User: The target is a permuted papain-like amidase of the YaeF/YiiX (C92) family, possibly a single domain of it, and the site spans a helix, nearby strands and loops. The binder is a nanobody, with both chains numbered sequentially rather than by an antibody scheme.

Target: MSVYVAFYKGRPRPGASLRERVKYLFDGTIRLLTRSPYSHCELAIPDTARPGVYFCVSASVRDGGVRGKFMALPGDRWDLLPAIDPEYLRDPSHYDRALRTLPAETVSDWLRRYQGQRYDWLGVFRFVFPFLRQSGMRWFCSEFVATVLGMDNPAQQSPQSIYQYLYGVSTK

Starting nanobody: QVQLQESGGGLVQAGGSLRLSCAASGNTDSIFLMGWYRQAPGKEREFVAAISVFGTPDYADSVKGRFTISRDNAKNTVYLQMNSLKPEDTAVYYCASGSRNYWGQGTQVTVSS

This is the structural model for those sequences.
Amino acid sequence: MSVYVAFYKGRPRPGASLRERVKYLFDGTIRLLTRSPYSHCELAIPDTARPGVYFCVSASVRDGGVRGKFMALPGDRWDLLPAIDPEYLRDPSHYDRALRTLPAETVSDWLRRYQGQRYDWLGVFRFVFPFLRQSGMRWFCSEFVATVLGMDNPAQQSPQSIYQYLYGVSTK
Amino acid sequence: QVQLQESGGGLVQAGGSLRLSCAASGNTDSIFLMGWYRQAPGKEREFVAAISVFGTPDYADSVKGRFTISRDNAKNTVYLQMNSLKPEDTAVYYCASGSRNYWGQGTQVTVSS
């Protein structure tokens, strides 16, 4: 079974509530500051008994922090890439160069450890001011995903930079 | 490999309650997502409820408010508490792992009017 990173590219729909409009502005700020169509990302574990349904794990502005939940991920609003296992990257020959994704257990271990930690609203400003210290008690979505993927400097990663990293690794 | 064993099915009158159990054994790495599905005669199998290893549930609309899914991770067992049962709930109920597409053999639930 493969684990994915899902990248949100959805646009606001007409008739959105005030709360939804505020979150759309936050999404737009992320897209502007990172020069990307992606404003959010999730680790996504497929539910193989329900095609198109995933158990998703991330720090979510909508949900106020680190959590897991079942979500449909329609392709008009999400792009998916394999969540490449860092163990594979360290020694591809051990795996006969067959591309491997994170075990679902690894995703669950990170969720178990950090579930309920709050969303880092200020984390978006680290893309502009890289000297800002990461809060140990708060998470930005790409910071969480990059940490689980074992990427360098997770607090400096954006949804776009994770996308480019995974795309580059998967095409080598 | 995971082996799934359902229990708790039976005959019950409308308005009654029943509790299904599904014990998982073997390589438990594949029990991250667990669920209940049902198939009535002449119908396609349908989703009833799912639960993550953290206890996060998901329900079909037809059973929300009547059924409760839960799990005991120490025992690798998933439960389905079915309340306010209706004749249309009559089906074979299957336990499944959503992680690896493993299925139990099913347990019959019959709700008489």
């Amino acid at each position: 079974m493969s684990v994915y990173v899902a990248f949100y590219k959805g646009r606001p729909r007409p008739g959105a509530s005030l709360r939804e409009r505020v979150k759309y502005l936050f999404d737009g700020t992320i897209r502007l500051l990172t020069r990307s169509p992606y404003s959010h990302c999730e680790l996504a574990i497929p539910d193989t008994a329900r095609p198109g349904v995933y158990f998703c794990v991330s720090a979510s502005v909508r949900d106020g922090g680190v959590r897991g939940k079942f979500m449909a991920l329609p392709g008009d609003r999400w792009d998916l890439l394999p969540a490449i296992d860092p163990e594979y990257l360290r020694d591809p020959s051990h795996y006969d160069r067959a591309l491997r994704t994170l075990p679902a257990e690894t995703v669950s271990d990170w969720l178990r450890r950090y579930q309920g930690q709050r969303y880092d609203w200020l984390g978006v400003f680290r893309f502009v001011f890289p000297f800002l210290r990461q809060s140990g008690m708060r998470w930005f979505c790409s910071e969480f995903v990059a940490t689980v993927l074992g990427m360098d400097n997770p607090a400096q990663q954006s949804p776009q930079s994770i996308y480019q990293y995974l795309y580059g690794v998967s095409t080598k | 490999q995971v082996q799934l064993q359902e229990s708790g099915g039976g005959l019950v009158q409308a308005g009654g309650s029943l509790r299904l159990s599904c014990a998982a054994s073997g390589n438990t790495d594949s029990i991250f997502l667990m669920g209940w599905y049902r198939q009535a005669p002449g119908k396609e199998r349908e989703f009833v409820a799912a639960i993550s290893v953290f206890g996060t549930p998901d329900y079909a609309d037809s059973v929300k408010g009547r059924f409760t899914i839960s799990r005991d991770n120490a025992k690798n067992t998933v439960y389905l508490q079915m309340n306010s049962l209706k004749p249309e709930d009559t089906a074979v109920y299957y336990c499944a792992s959503g992680s690896r597409n493993y299925w139990g053999q099913g347990t019959q639930v019959t709700v008489s009017s």

How do they meet?

Advisor: All structures and outcomes here are computed, not measured. The nanobody's CDR1 and CDR2 face the target's strand residues I45, F55 and F70 and the helix around S108. CDR3 and part of the framework meet the target loop running from D47 to R50.

User: What does N101G do in CDR3?

Advisor: It is predicted to be neutral. The binder's N101 makes a hydrogen bond involving backbone with target T48, which glycine only grazes. Meanwhile binder S30 gains a hydrogen bond to target E105, which may offset the loss. The starting design stays.

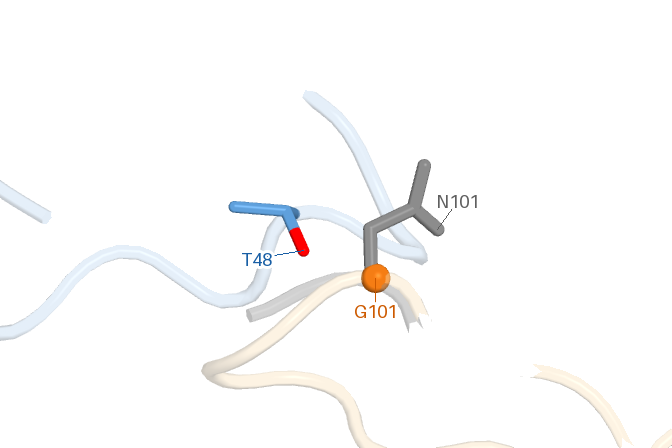
N101G beside target T48, with the old side chain in gray, the new in orange and target residues in blue. The close-ups each come from a single predicted structure, whose polar contacts are dashed; the text follows the consensus of the predictions, so the two can differ.

User: What about D58H/S99R?

Advisor: This pair is predicted to be strongly deleterious. In CDR2, D58 forms a salt bridge with target R50 and rests against F70, while S99 in CDR3 lies against target M1. The mutant has no reliable placement, so its contacts are unknown. Losing the negative charge opposite R50 is a plausible cause, but the bulky arginine could also contribute.

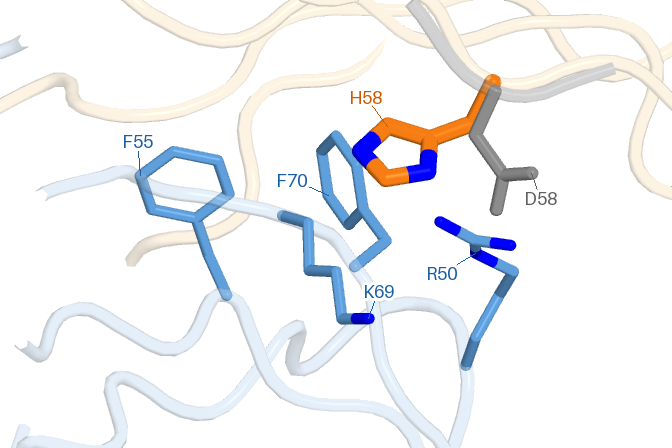
D58H, overlaid on the earlier design's pose, with target R50, F55, K69 and F70.

User: And S99N by itself?

Advisor: The prediction is neutral, and the edit is not kept. Asparagine sits against target M1 just as serine does, suggesting that either small polar side chain will serve.

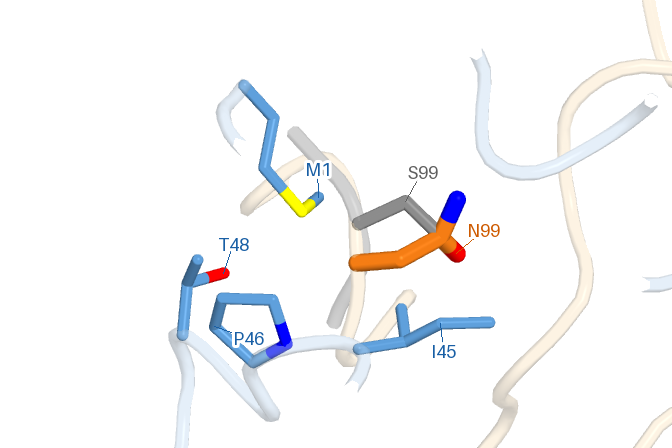
S99N with target M1, I45, P46 and T48.

User: How does F32Y fare in CDR1?

Advisor: It is predicted to be deleterious. The binder's F32 packs against target I45 and S108, whereas tyrosine gives up both and leans on A104. The added hydroxyl may make the ring too long or too polar for this spot between strand and helix.

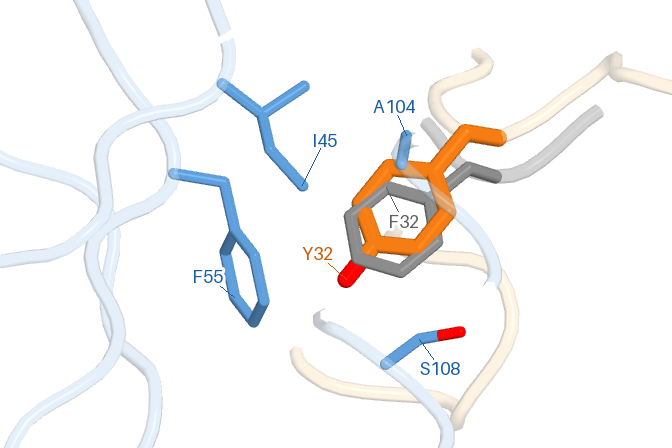
F32Y with target I45, F55, A104 and S108.

User: Next door, what does L33I do?

Advisor: L33I is predicted to be beneficial, and the mutant becomes the best design so far. Both leucine and isoleucine pack against target D47, F55 and F70, so the contacts do not explain the gain. Isoleucine branches closer to the backbone, which might fit the aromatic surface better or steady the loop.

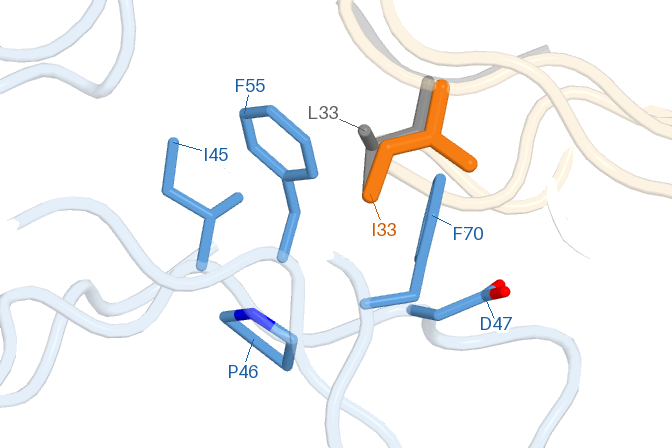
L33I with target I45, P46, D47, F55 and F70.

User: With I33 in place, what happens with D29R?

Advisor: The charge reversal is predicted to be neutral and is left behind. CDR1's D29 lies near the like-charged target E105 in the starting design, but has no consistent contact in the best design so far. Arginine only brushes E105, so the opposite charges apparently never form a useful pair.

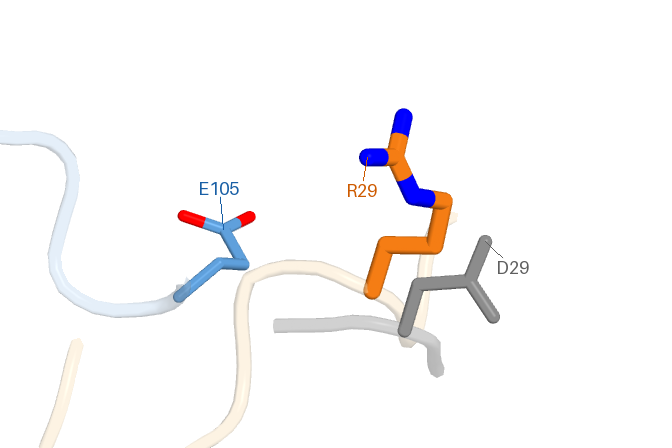
D29R near target E105.

User: And P57T in CDR2?

Advisor: This one also comes out neutral in the predictions, so proline stays. Both residues make only glancing contact with target F70, which suggests that this side chain contributes little to the interface.

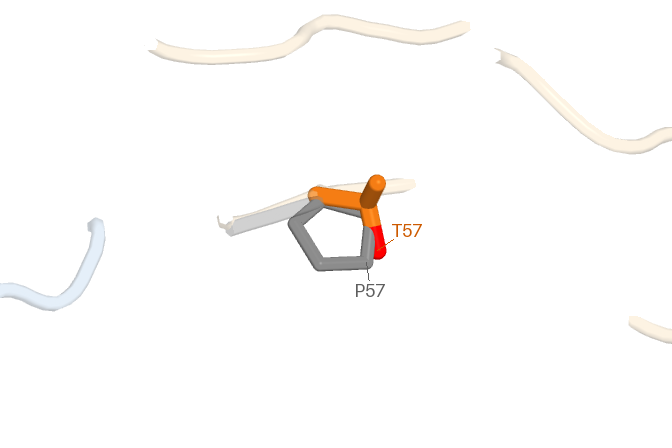
P57T, with no target residue close enough to be drawn.

User: What does V53E do in the same loop?

Advisor: It is predicted to be beneficial, giving a new best design so far that carries L33I/V53E. Valine hardly reaches target S108. The longer glutamate hydrogen-bonds to S108 and forms a salt bridge with R112, one helical turn along. The gain probably comes from giving these polar residues a complementary partner.

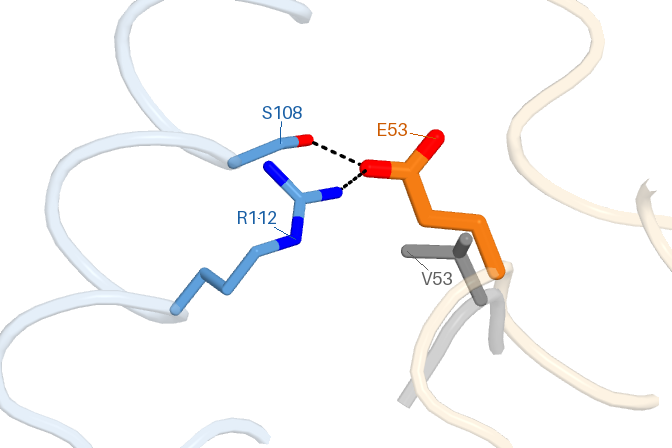
V53E with target S108 and R112.

User: What about S52L/S97Q?

Advisor: Together they are predicted to be strongly deleterious. CDR2's S52 nestles against target F55 and F70, but leucine retains only F55. In CDR3, S97's light touch on target T48 disappears with glutamine, and framework Y37 also loses its packing on target R50. The larger side chains may nudge the binder out of position, though neither can be blamed separately.

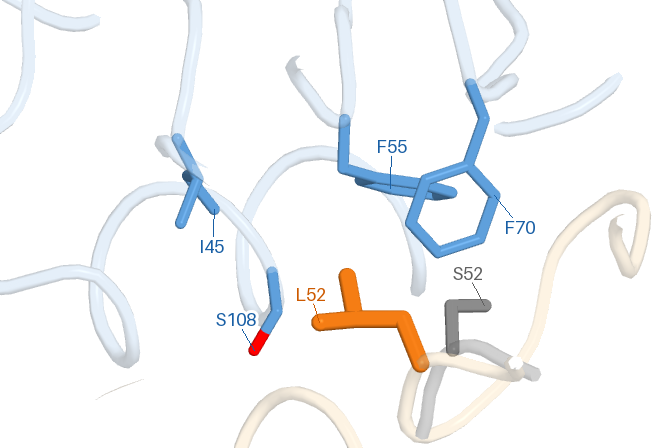
S52L with target I45, F55, F70 and S108.

User: How does D58P/G98L turn out?

Advisor: The predicted effect is strongly deleterious, and no dependable binding arrangement emerges. The edits replace D58, which pairs with target R50, and CDR3's G98, which hydrogen-bonds backbone to backbone with target T48. Proline removes the charge and constrains the chain, while leucine adds bulk where the backbones meet. Either could be responsible.

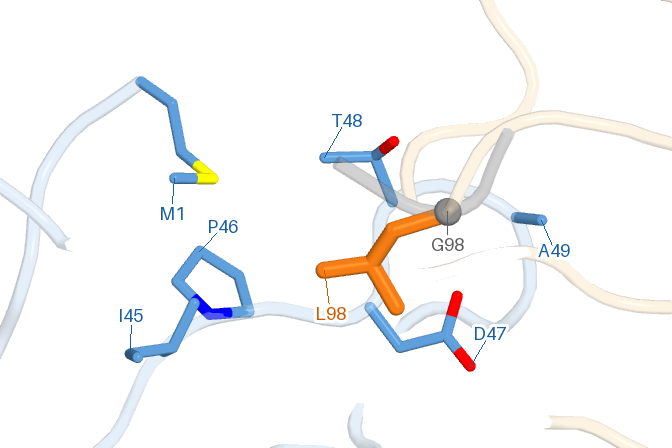
G98L, overlaid on the earlier design's pose, with target M1, I45, P46, D47, T48 and A49.

User: And A50I/N101V?

Advisor: This mutant too is predicted to be strongly deleterious. The binder's A50, in CDR2, lightly touches target D47, R50 and F70, and N101 hydrogen-bonds with target T48. The mutant's position is too uncertain to read new contacts from. Since N101G is tolerated, crowding by isoleucine is a reasonable suspect, but valine at 101 may behave differently from glycine.

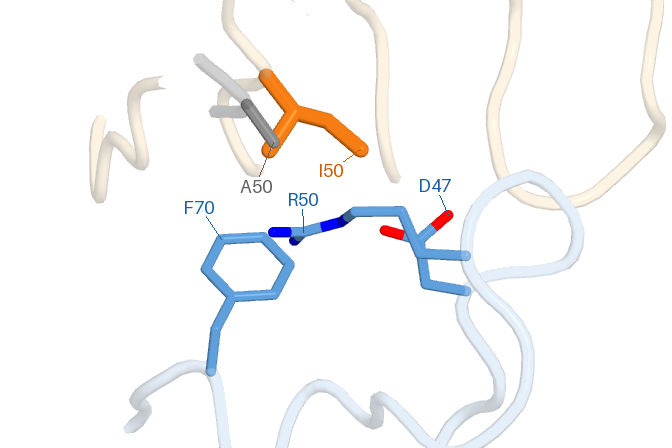
A50I with target D47, R50 and F70.

User: What happens with I51L/D58S?

Advisor: Strongly deleterious is again the prediction, with no trustworthy placement on the target. CDR2's I51 only skims target F70, whereas serine at 58 cannot reproduce the salt bridge to target R50. That makes D58S the likelier cause, although leucine could also disturb the loop's own packing.

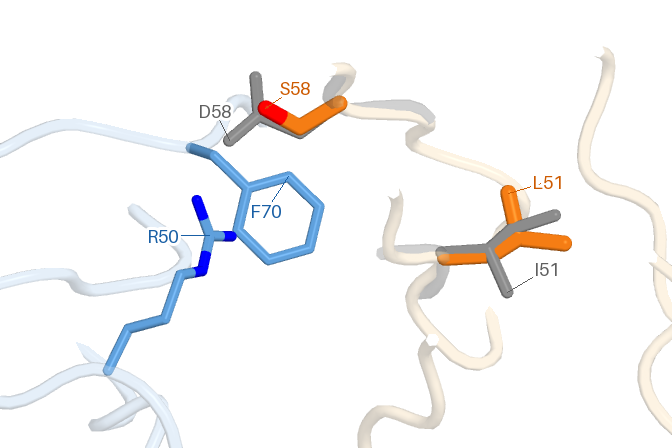
I51L/D58S, overlaid on the earlier design's pose, with target R50 and F70.

User: What does F54Y do in CDR2?

Advisor: It is predicted to be neutral, and F54 stays. Phenylalanine packs against target F55, S108, L111 and R112. Tyrosine keeps L111 and R112 and reaches Q115, with which it packs and hydrogen-bonds. However, it leaves F55 and S108, and binder E53 loses its salt bridge to R112. The gains and losses seem to cancel.

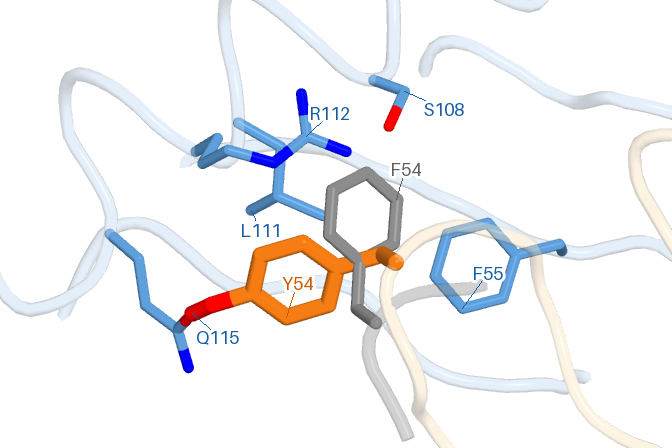
F54Y with target F55, S108, L111, R112 and Q115.

User: How about S97K/S99A in CDR3?

Advisor: The pair is predicted to be deleterious. Lysine loses S97's faint contact with target T48. Alanine replaces a serine that now just grazes target M1 and T48, and makes a backbone hydrogen bond to T48. Farther away, binder E53 loses its hydrogen bond to target S108. A small shift of the binder might outweigh the new bond, but the edits' effects cannot be separated.

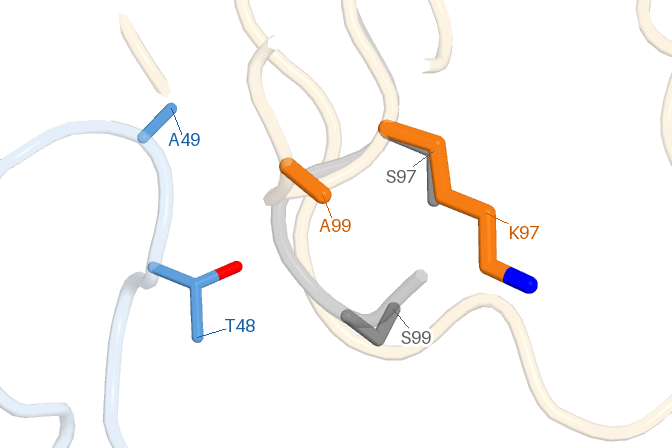
S97K/S99A with target T48 and A49, the old binder overlaid on the new pose.

User: What about F32I/F54L?

Advisor: This combination is predicted to be beneficial and joins L33I/V53E in the best design so far. By this stage F32 scarcely meets target S108, whereas isoleucine packs along the helix against A104, E105 and S108. Leucine at 54 holds on to target L111 and R112 while giving up F55 and S108. Elsewhere, binder I33 firms up against target F55, and binder A50 against target F70. Smaller aliphatic side chains may let the surfaces settle closer, though the credit belongs to the pair.

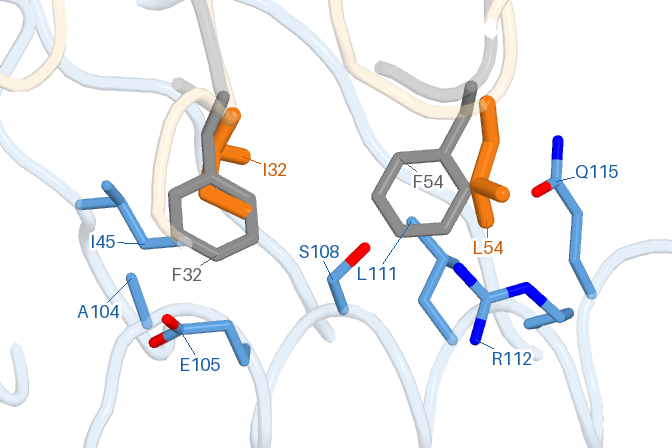
F32I/F54L with target I45, A104, E105, S108, L111, R112 and Q115.

User: From there, what does I33Y/G98N do?

Advisor: It is predicted to be strongly deleterious. Tyrosine keeps I33's packing on target D47, F55 and F70 and adds a hydrogen bond to the backbone of P46. Asparagine packs and hydrogen-bonds with target D47 and retains a bond to T48, but loses glycine's backbone-to-backbone link. The binder also loses S52's contact with target F70, T56's with F55 and N101's bond to T48. The added bulk seems to gain local bonds at the expense of the wider fit.

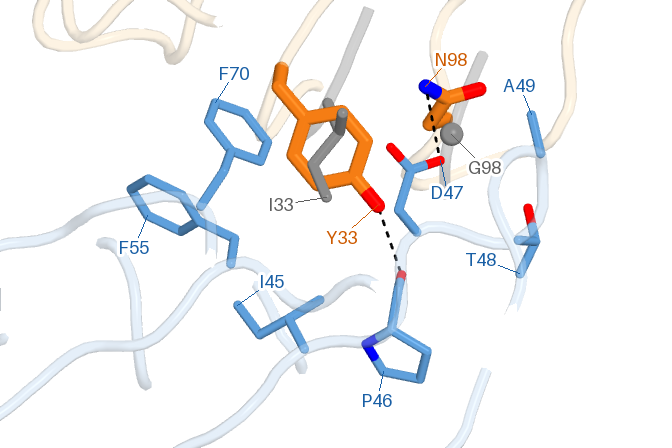
I33Y/G98N with target I45, P46, D47, T48, A49, F55 and F70.

User: And G98V alone?

Advisor: That single edit is predicted to be strongly deleterious. Valine packs on target D47 and A49 and keeps a hydrogen bond to T48, but the backbone-to-backbone link goes. Binder I33 also comes away from target D47, S52 from F70 and N101 from T48. Glycine probably allows a close approach that a side chain obstructs, which would fit the mutants containing leucine and asparagine here too.

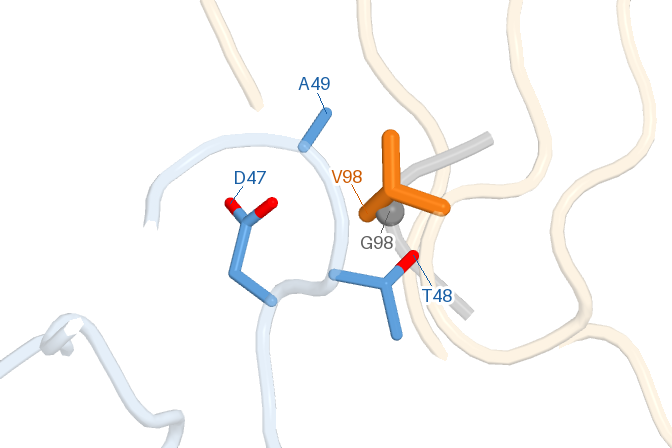
G98V with target D47, T48 and A49.

User: What about D58V alone?

Advisor: The predictions make it strongly deleterious, leaving no convincing arrangement of the complex. Aspartate pairs with target R50 and rests on F70. Valine is nonpolar and could in principle pack on a ring, but cannot balance the arginine's charge. This points to the salt bridge as an anchor, consistent with the mutants containing histidine, proline or serine at 58.

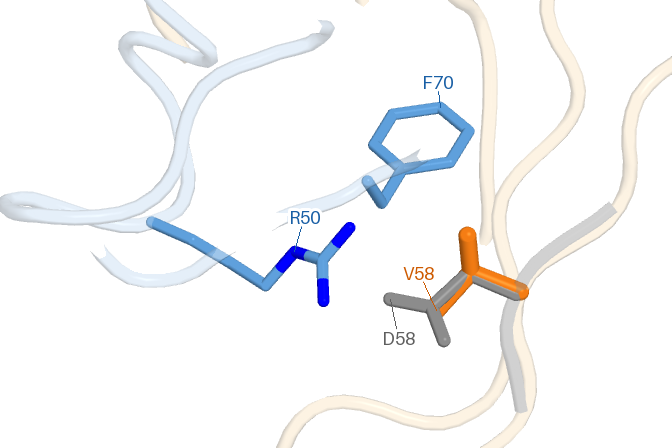
D58V, overlaid on the earlier design's pose, with target R50 and F70.

User: Which design is best overall?

Advisor: The one carrying F32I/L33I/V53E/F54L. It is predicted to be far better than the start, and its interface is modelled with confidence.

Final nanobody: QVQLQESGGGLVQAGGSLRLSCAASGNTDSIIIMGWYRQAPGKEREFVAAISELGTPDYADSVKGRFTISRDNAKNTVYLQMNSLKPEDTAVYYCASGSRNYWGQGTQVTVSS

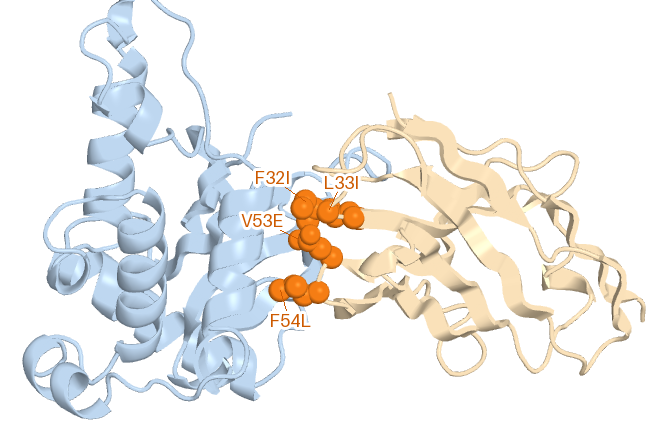
The whole final complex, with the target in pale blue, the binder in pale orange and side chains that differ from the start as orange spheres.

User: So what does this target want from a binder?

Advisor: At the target's loop, the predictions favor keeping binder D58 opposite R50, with framework Y37 and F47 packed alongside, and G98 for backbone pairing with T48. Over target F55 and F70, they favor isoleucine at 33, surrounded by the small A50, S52 and T56. Along the helix, they favor glutamate at 53 for target S108 and R112, flanked by the aliphatic pair I32 and L54.

Binder positions 29, 57, 99 and 101 each tolerate the single edit tried. The predictions argue against removing the acid at 58, adding a side chain at 98 or placing tyrosine at 32. Extra bulk at 33, 50, 52 and 97 also looks unfavorable, though that evidence comes only from paired edits.